The binder covered a largely hydrophobic patch on an EAL domain-containing protein from Enterobacter, formed by helices and neighbouring loops and edged with charged side chains. The design was a 63-residue minibinder that laid two helices against this surface.

Target sequence: MKIEINGTIYNLTFRLEPIINRCFDVYGYELLTGVYNEYKNNYINPSYFFNTLNLEACLEILNVQIGKVNSLKSKNTTKIVSVNLNEKMLRLVVSHPELISSVYMLRDILRVEISEEIDLGKNLESLTKLRKLVPLWLDDFGCGDITNQKEHMHLFEIVKIDRQFLKNILAFKSGKYLIDEIIWGLHMKKIDVICEGVENITAMETYFKHNFEGYQGWLWESKNI

Starting binder: MSKEEKEKKLEEVEDKLFDIFFTYLEELQEAIKNGSEGNEEELEKLHEEFEEKLEEPLEEAEE

All structures and outcomes here are model predictions, with no experimental test behind them. Residues numbered up to 63 are the binder's, and higher numbers are the target's. Each trial was compared with the current lead, initially the starting design.

## Trial 1

Asp19Tyr+Phe21Ile+Asn39Ser changed an aspartate that grazed Lys150, a first-helix ring resting on Ile182 and Gly185, and a second-helix contact with Phe172. The variant came out far behind in the prediction. Tyr19 lay against Lys150, but Ile21 shifted to Trp184, Ser39 made no lasting contact, and Tyr24 lost Glu181. Branched isoleucine may have fitted poorly where a flat ring had covered glycine.

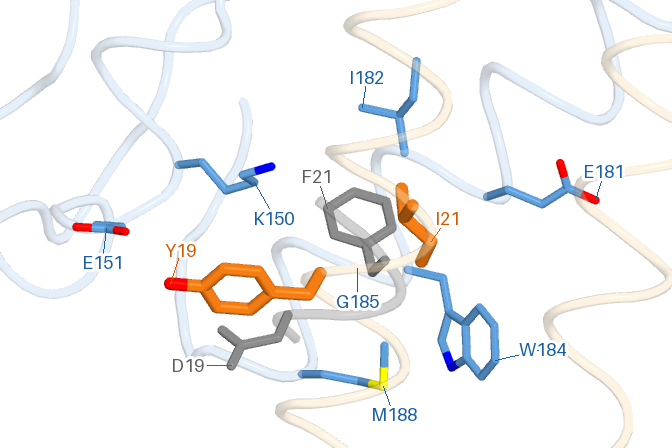
Phe21Ile and Asp19Tyr near Lys150, Ile182 and Trp184, with old side chains gray, new ones orange and target residues blue. These views use one predicted model apiece and draw its polar contacts as dashes; the text goes by what most predictions agree on, which may be fewer bonds.

## Trial 2

In Glu14Asp+Ile32Lys, the glutamate had only brushed Met188 and Lys189, while the isoleucine had nestled against Asn168, Ile169 and Phe172. The calculation strongly disfavored the pair and gave no reliable placement. A charge in that mostly hydrophobic site was the likelier problem.

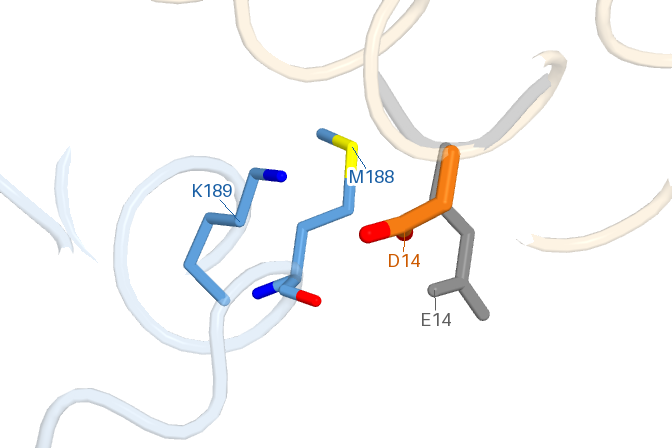
Glu14Asp beside Met188 and Lys189, with the variant overlaid on the earlier pose.

## Trial 3

Asp19Ala+Phe21Tyr+Glu40Arg revisited positions 19 and 21 and replaced a glutamate that touched Phe172 and hydrogen-bonded to Ser174 and the Lys173 backbone. It underperformed badly in silico. The binding mode was uncertain, but burying a hydroxyl or bringing arginine near Lys173 could each have been costly.

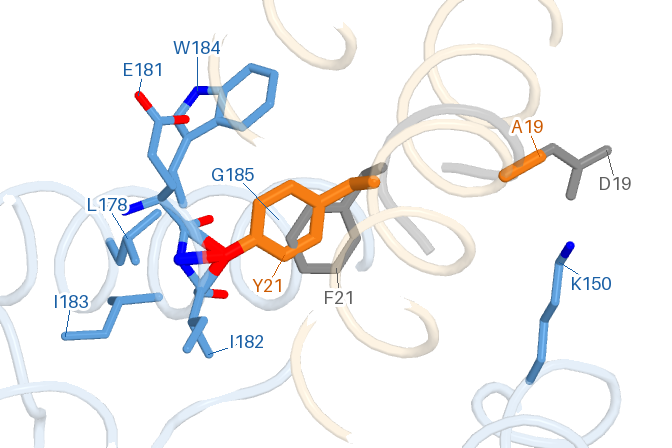
Phe21Tyr and Asp19Ala with Lys150, Ile182 and Gly185.

## Trial 4

Phe18Arg+Glu26Lys altered two first-helix residues: a ring lying against Lys150, Met153 and Lys189, and a glutamate touching Ile146 and Thr147. This was predicted to impair binding severely. Arg18 kept Lys150 but sat close to the like-charged Lys189, whose salt bridge with Asp15 disappeared. Lys26 hardly reached the target. Added positive charge probably suited this lysine-rich edge poorly.

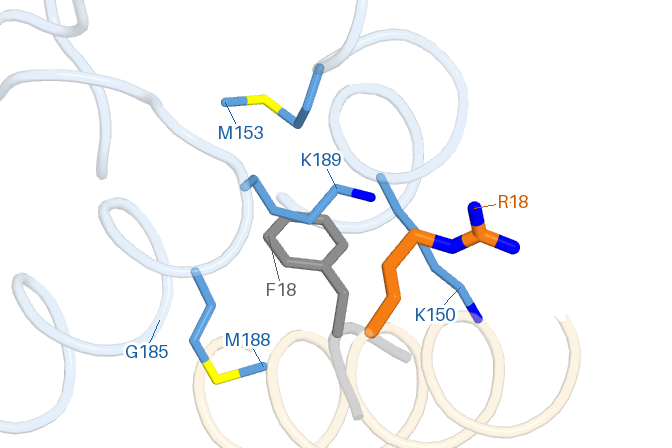
Phe18Arg among Lys150, Met153 and Lys189.

## Trial 5

Phe21Trp+Ile32Gln+Leu54Trp enlarged the residues facing Ile182 and Gly185 (position 21) and Trp184 (position 54), and put an amide beside Ile169. The combination was predicted to be very harmful. With no dependable structure, crowding and lost hydrophobic contact both remained possible explanations.

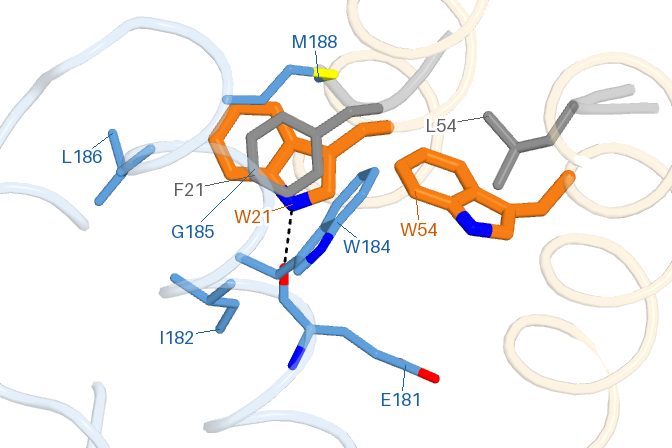
Phe21Trp and Leu54Trp around Ile182, Trp184 and Gly185.

## Trial 6

Glu26Arg+Gln29Glu+Glu40Ser replaced the glutamates by Thr147 and Lys173, plus a glutamine that hydrogen-bonded to the backbone of Gly142, Gly144 and Ile146. The result fell far behind in the prediction. Glu29 still touched Ile146 but lost those bonds, plausibly because a carboxylate cannot donate hydrogen bonds. Ser40 retained only Phe172, and Arg26 just skimmed Thr147.

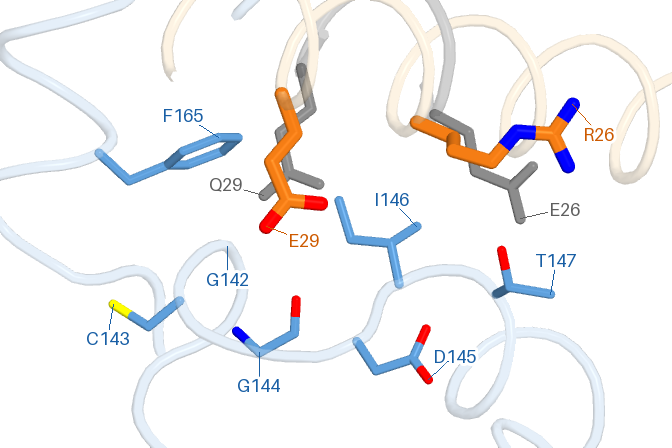
Gln29Glu and Glu26Arg along the loop from Gly142 to Thr147.

## Trial 7

Leu17Ile+Asn39Phe+Phe50Asn changed the binder's contacts with Met188, Phe172 and Trp184, respectively. It was heavily disfavored by the calculation, and its position on the target was unresolved. Removing the ring beside Trp184 may have contributed.

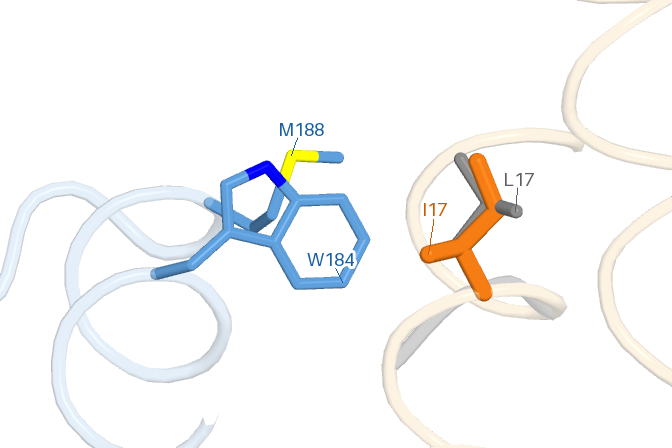
Leu17Ile near Trp184 and Met188.

## Trial 8

Phe21Tyr+Phe22Val+Tyr24Asn altered three first-helix aromatics. Phe21 had covered Gly185, Phe22 had sat among Phe141, Ile146, Gln149, Lys150 and Met153, and Tyr24 had hydrogen-bonded to Glu181. The variant underperformed by a wide margin in silico. No trustworthy pose emerged, though shrinking two central rings would be expected to leave gaps.

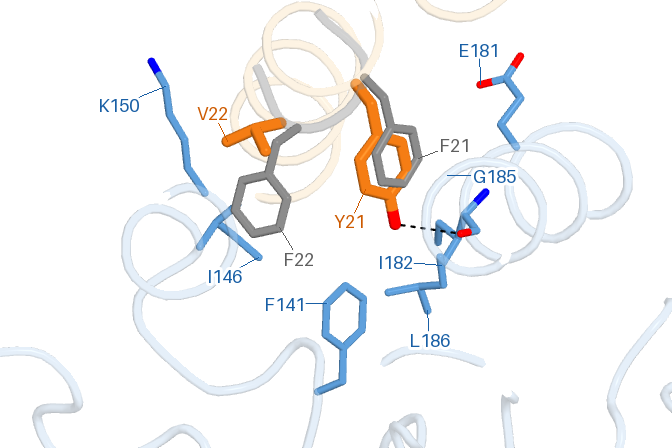
Phe21Tyr and Phe22Val facing Phe141, Ile146 and Ile182.

## Trial 9

Phe18Trp+His47Arg changed the ring by Lys150, Met153 and Lys189, along with a second-helix histidine hydrogen-bonded to Glu181. The pair was predicted to improve binding and became the current lead.

Trp18 kept those neighbours and added a hydrogen bond to the Lys150 backbone, which phenylalanine's ring cannot donate. Arg47 formed a salt bridge with Glu181 and lay along Tyr177 and Leu178, although Phe22 lost Phe141 and Met153. Both new residues combined surface coverage with a polar interaction, so either could explain the gain.

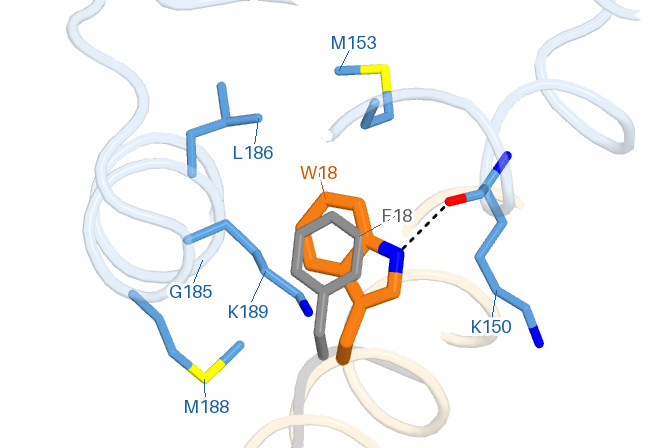
Phe18Trp beside Lys150, Met153 and Lys189.

## Trial 10

Phe21Tyr+Phe22Leu+Phe50Asn replaced rings touching Ile182 and Gly185; Ile146, Gln149 and Lys150; and Glu181 and Trp184, respectively. The prediction put it far behind the current lead, without a credible docked structure. Lost aromatic surface was a plausible cause, as was the extra hydroxyl at 21.

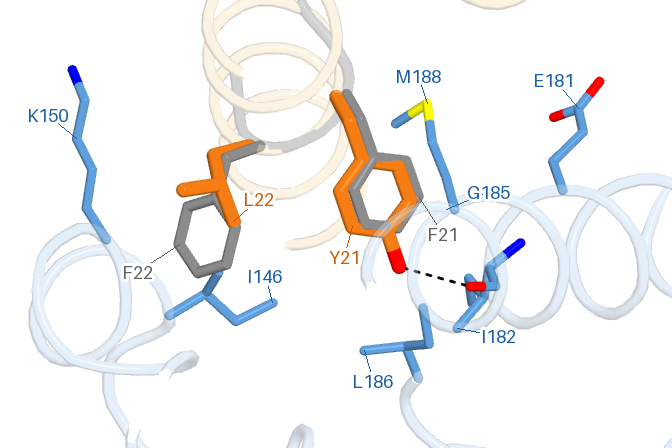
Phe21Tyr and Phe22Leu near Ile146, Lys150 and Ile182.

## Trial 11

Phe21Met+Glu40Lys+Leu54Glu changed the ring over Gly185, the glutamate bonded to Lys173 and Ser174, and the leucine on Trp184. The calculation disfavored it sharply. Met21 held only Ile182, Lys40 lost the hydrogen bonds, and Glu54 approached the like-charged Glu181. Trp18 and Tyr24 also lost their hydrogen bonds, suggesting a broadly disturbed fit.

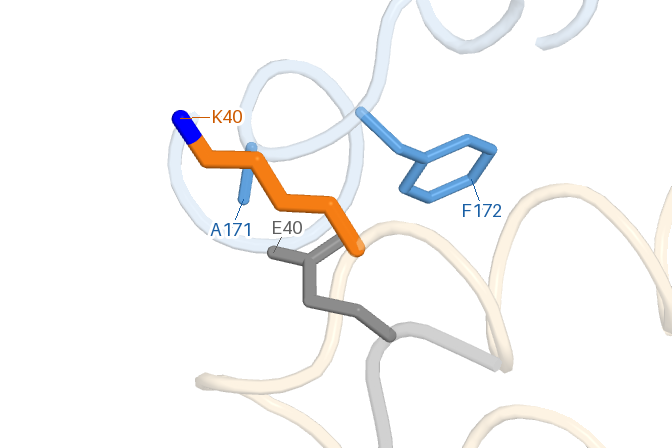
Glu40Lys by Ala171 and Phe172, with the old binder overlaid on the new pose.

## Trial 12

Phe22Trp+Ile32Val+Lys33Trp involved the ring against Ile146, Gln149 and Lys150, the isoleucine by Ile169, and a first-helix lysine with no persistent target contact. This variant outperformed the current lead in silico and replaced it, keeping Trp18 and Arg47.

Trp22 regained Phe141 and Met153 and hydrogen-bonded to the Ile146 backbone. Val32 traded Phe172 for Phe165. Trp33 covered Cys143, Gln164, Phe165 and Asn168 while hydrogen-bonding to the Gly142 backbone. The indoles probably helped by filling space and satisfying exposed backbone groups, though none of the three mutations was tested alone.

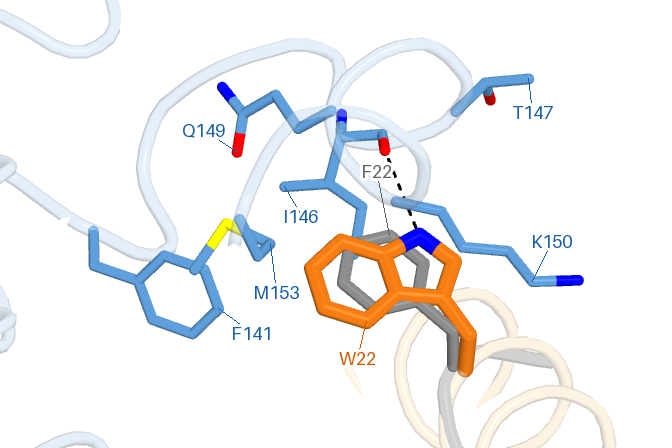
Phe22Trp among Phe141, Ile146, Lys150 and Met153.

## Trial 13

Leu17Glu+Glu40Gln changed a leucine on Met188 and the glutamate that touched Phe172 and bonded to the Lys173 backbone. It was predicted to be harmful. Both replacements kept their contacts, and Gln40 added a hydrogen bond to Ser174, so the contacts did not explain the decline. Charge beside methionine, or lost attraction to Lys173, may have mattered.

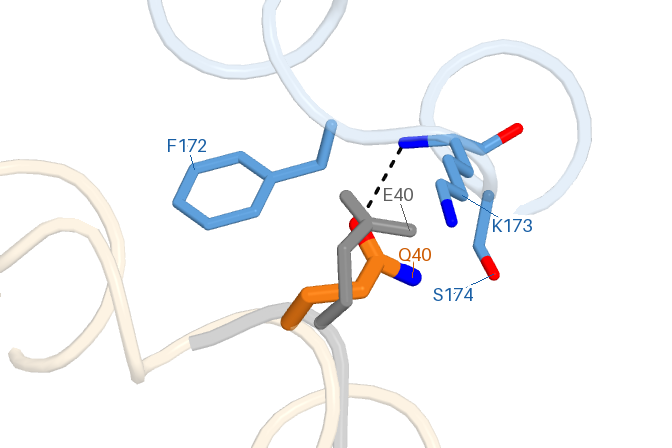
Glu40Gln next to Phe172, Lys173 and Ser174.

## Trial 14

Glu14Gln+Gln29His replaced a glutamate touching Lys189 and the glutamine bonded to the Gly142 and Gly144 backbone. The pair was predicted to be harmless, about level with the current lead, and was not carried forward. Gln14 disengaged, while His29 preserved both bonds and reached Phe165. Histidine apparently could stand in as a neutral donor.

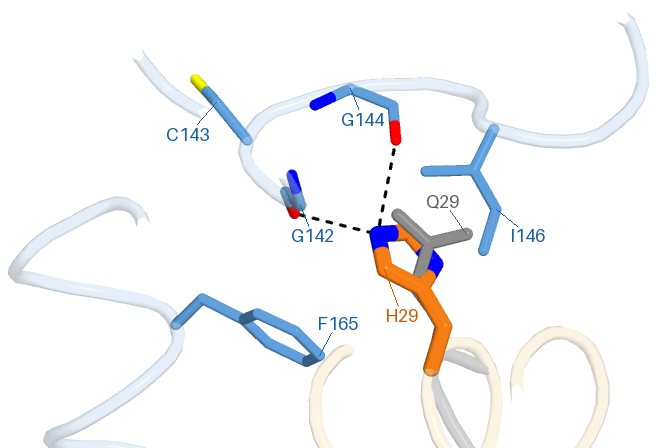
Gln29His with Gly142, Gly144, Ile146 and Phe165.

## Trial 15

Glu14Leu+Tyr24Arg+Gln29Lys changed the residues meeting Lys189, Glu181 and the Gly142 loop, respectively. It was predicted to impair binding greatly. Leu14 moved to Met188, Arg24 formed a salt bridge with Glu181, and Lys29 kept the Gly144 bond but not the Gly142 one. Leu25 lost Ile182 and Arg47 lost Tyr177, so the salt bridge perhaps could not offset poorer packing.

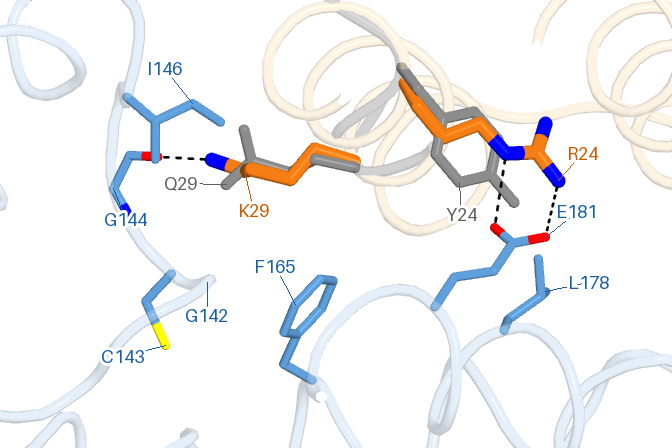
Gln29Lys and Tyr24Arg near Gly144, Ile146 and Glu181.

## Trial 16

Tyr24Lys+Phe50Leu+Leu54Phe altered the cluster around the target's Glu181 and Trp184: Tyr24 had bonded to the former, Leu54 had touched the latter, and Phe50 had met both. It came out far behind in the prediction. Lys24 found no stable partner, Leu50 lost Trp184, and Arg47 lost its salt bridge. Phe54 kept Trp184, but that seemingly could not compensate for leaving Glu181 without its polar partners.

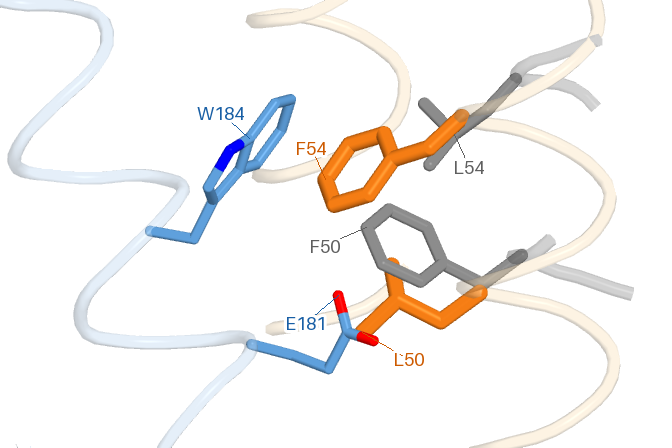
Phe50Leu and Leu54Phe beside Glu181 and Trp184.

## What the predictions favor

The best design came from trial 12 and carried Phe18Trp+Phe22Trp+Ile32Val+Lys33Trp+His47Arg. It far outperformed the starting design in silico, with a confidently modelled interface.

Final binder: MSKEEKEKKLEEVEDKLWDIFWTYLEELQEAVWNGSEGNEEELEKLREEFEEKLEEPLEEAEE

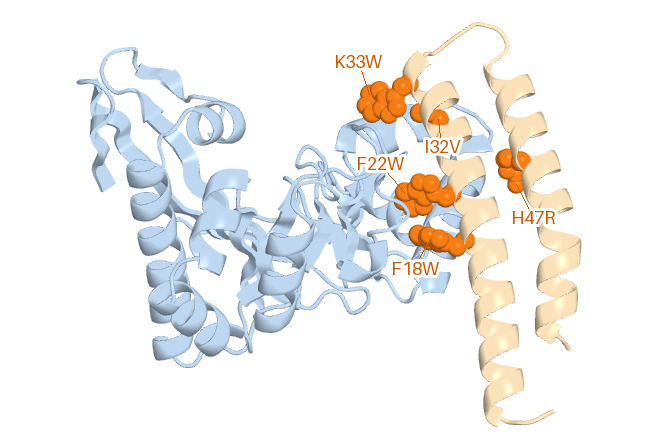
The final complex, with the target pale blue, the binder pale orange and the side chains that differ from the start as orange spheres.

Because mutations always came in groups, the preferences at single positions are inferences. The predictions favored tryptophans at binder positions 18, 22 and 33, covering target side chains while hydrogen-bonding to the backbone of Lys150, Ile146 and Gly142. They favored a neutral donor, glutamine or histidine, at 29 and a compact hydrophobic residue at 32. Leu25 and Leu28, never varied, supplied further hydrophobic contact around Ile182.

Around the target's Glu181 and Trp184, the favored arrangement was Tyr24 and Arg47 as polar partners, with Phe50 and Leu54 providing nonpolar cover. Phe21 over Gly185 and Glu40 by Lys173 were best retained, since every variant replacing either fell behind. The calculations argued against smaller residues at 22 or 50, polar residues at 32, charges at 29, positive charge facing Lys189 or Lys173, and added negative charge near Glu181.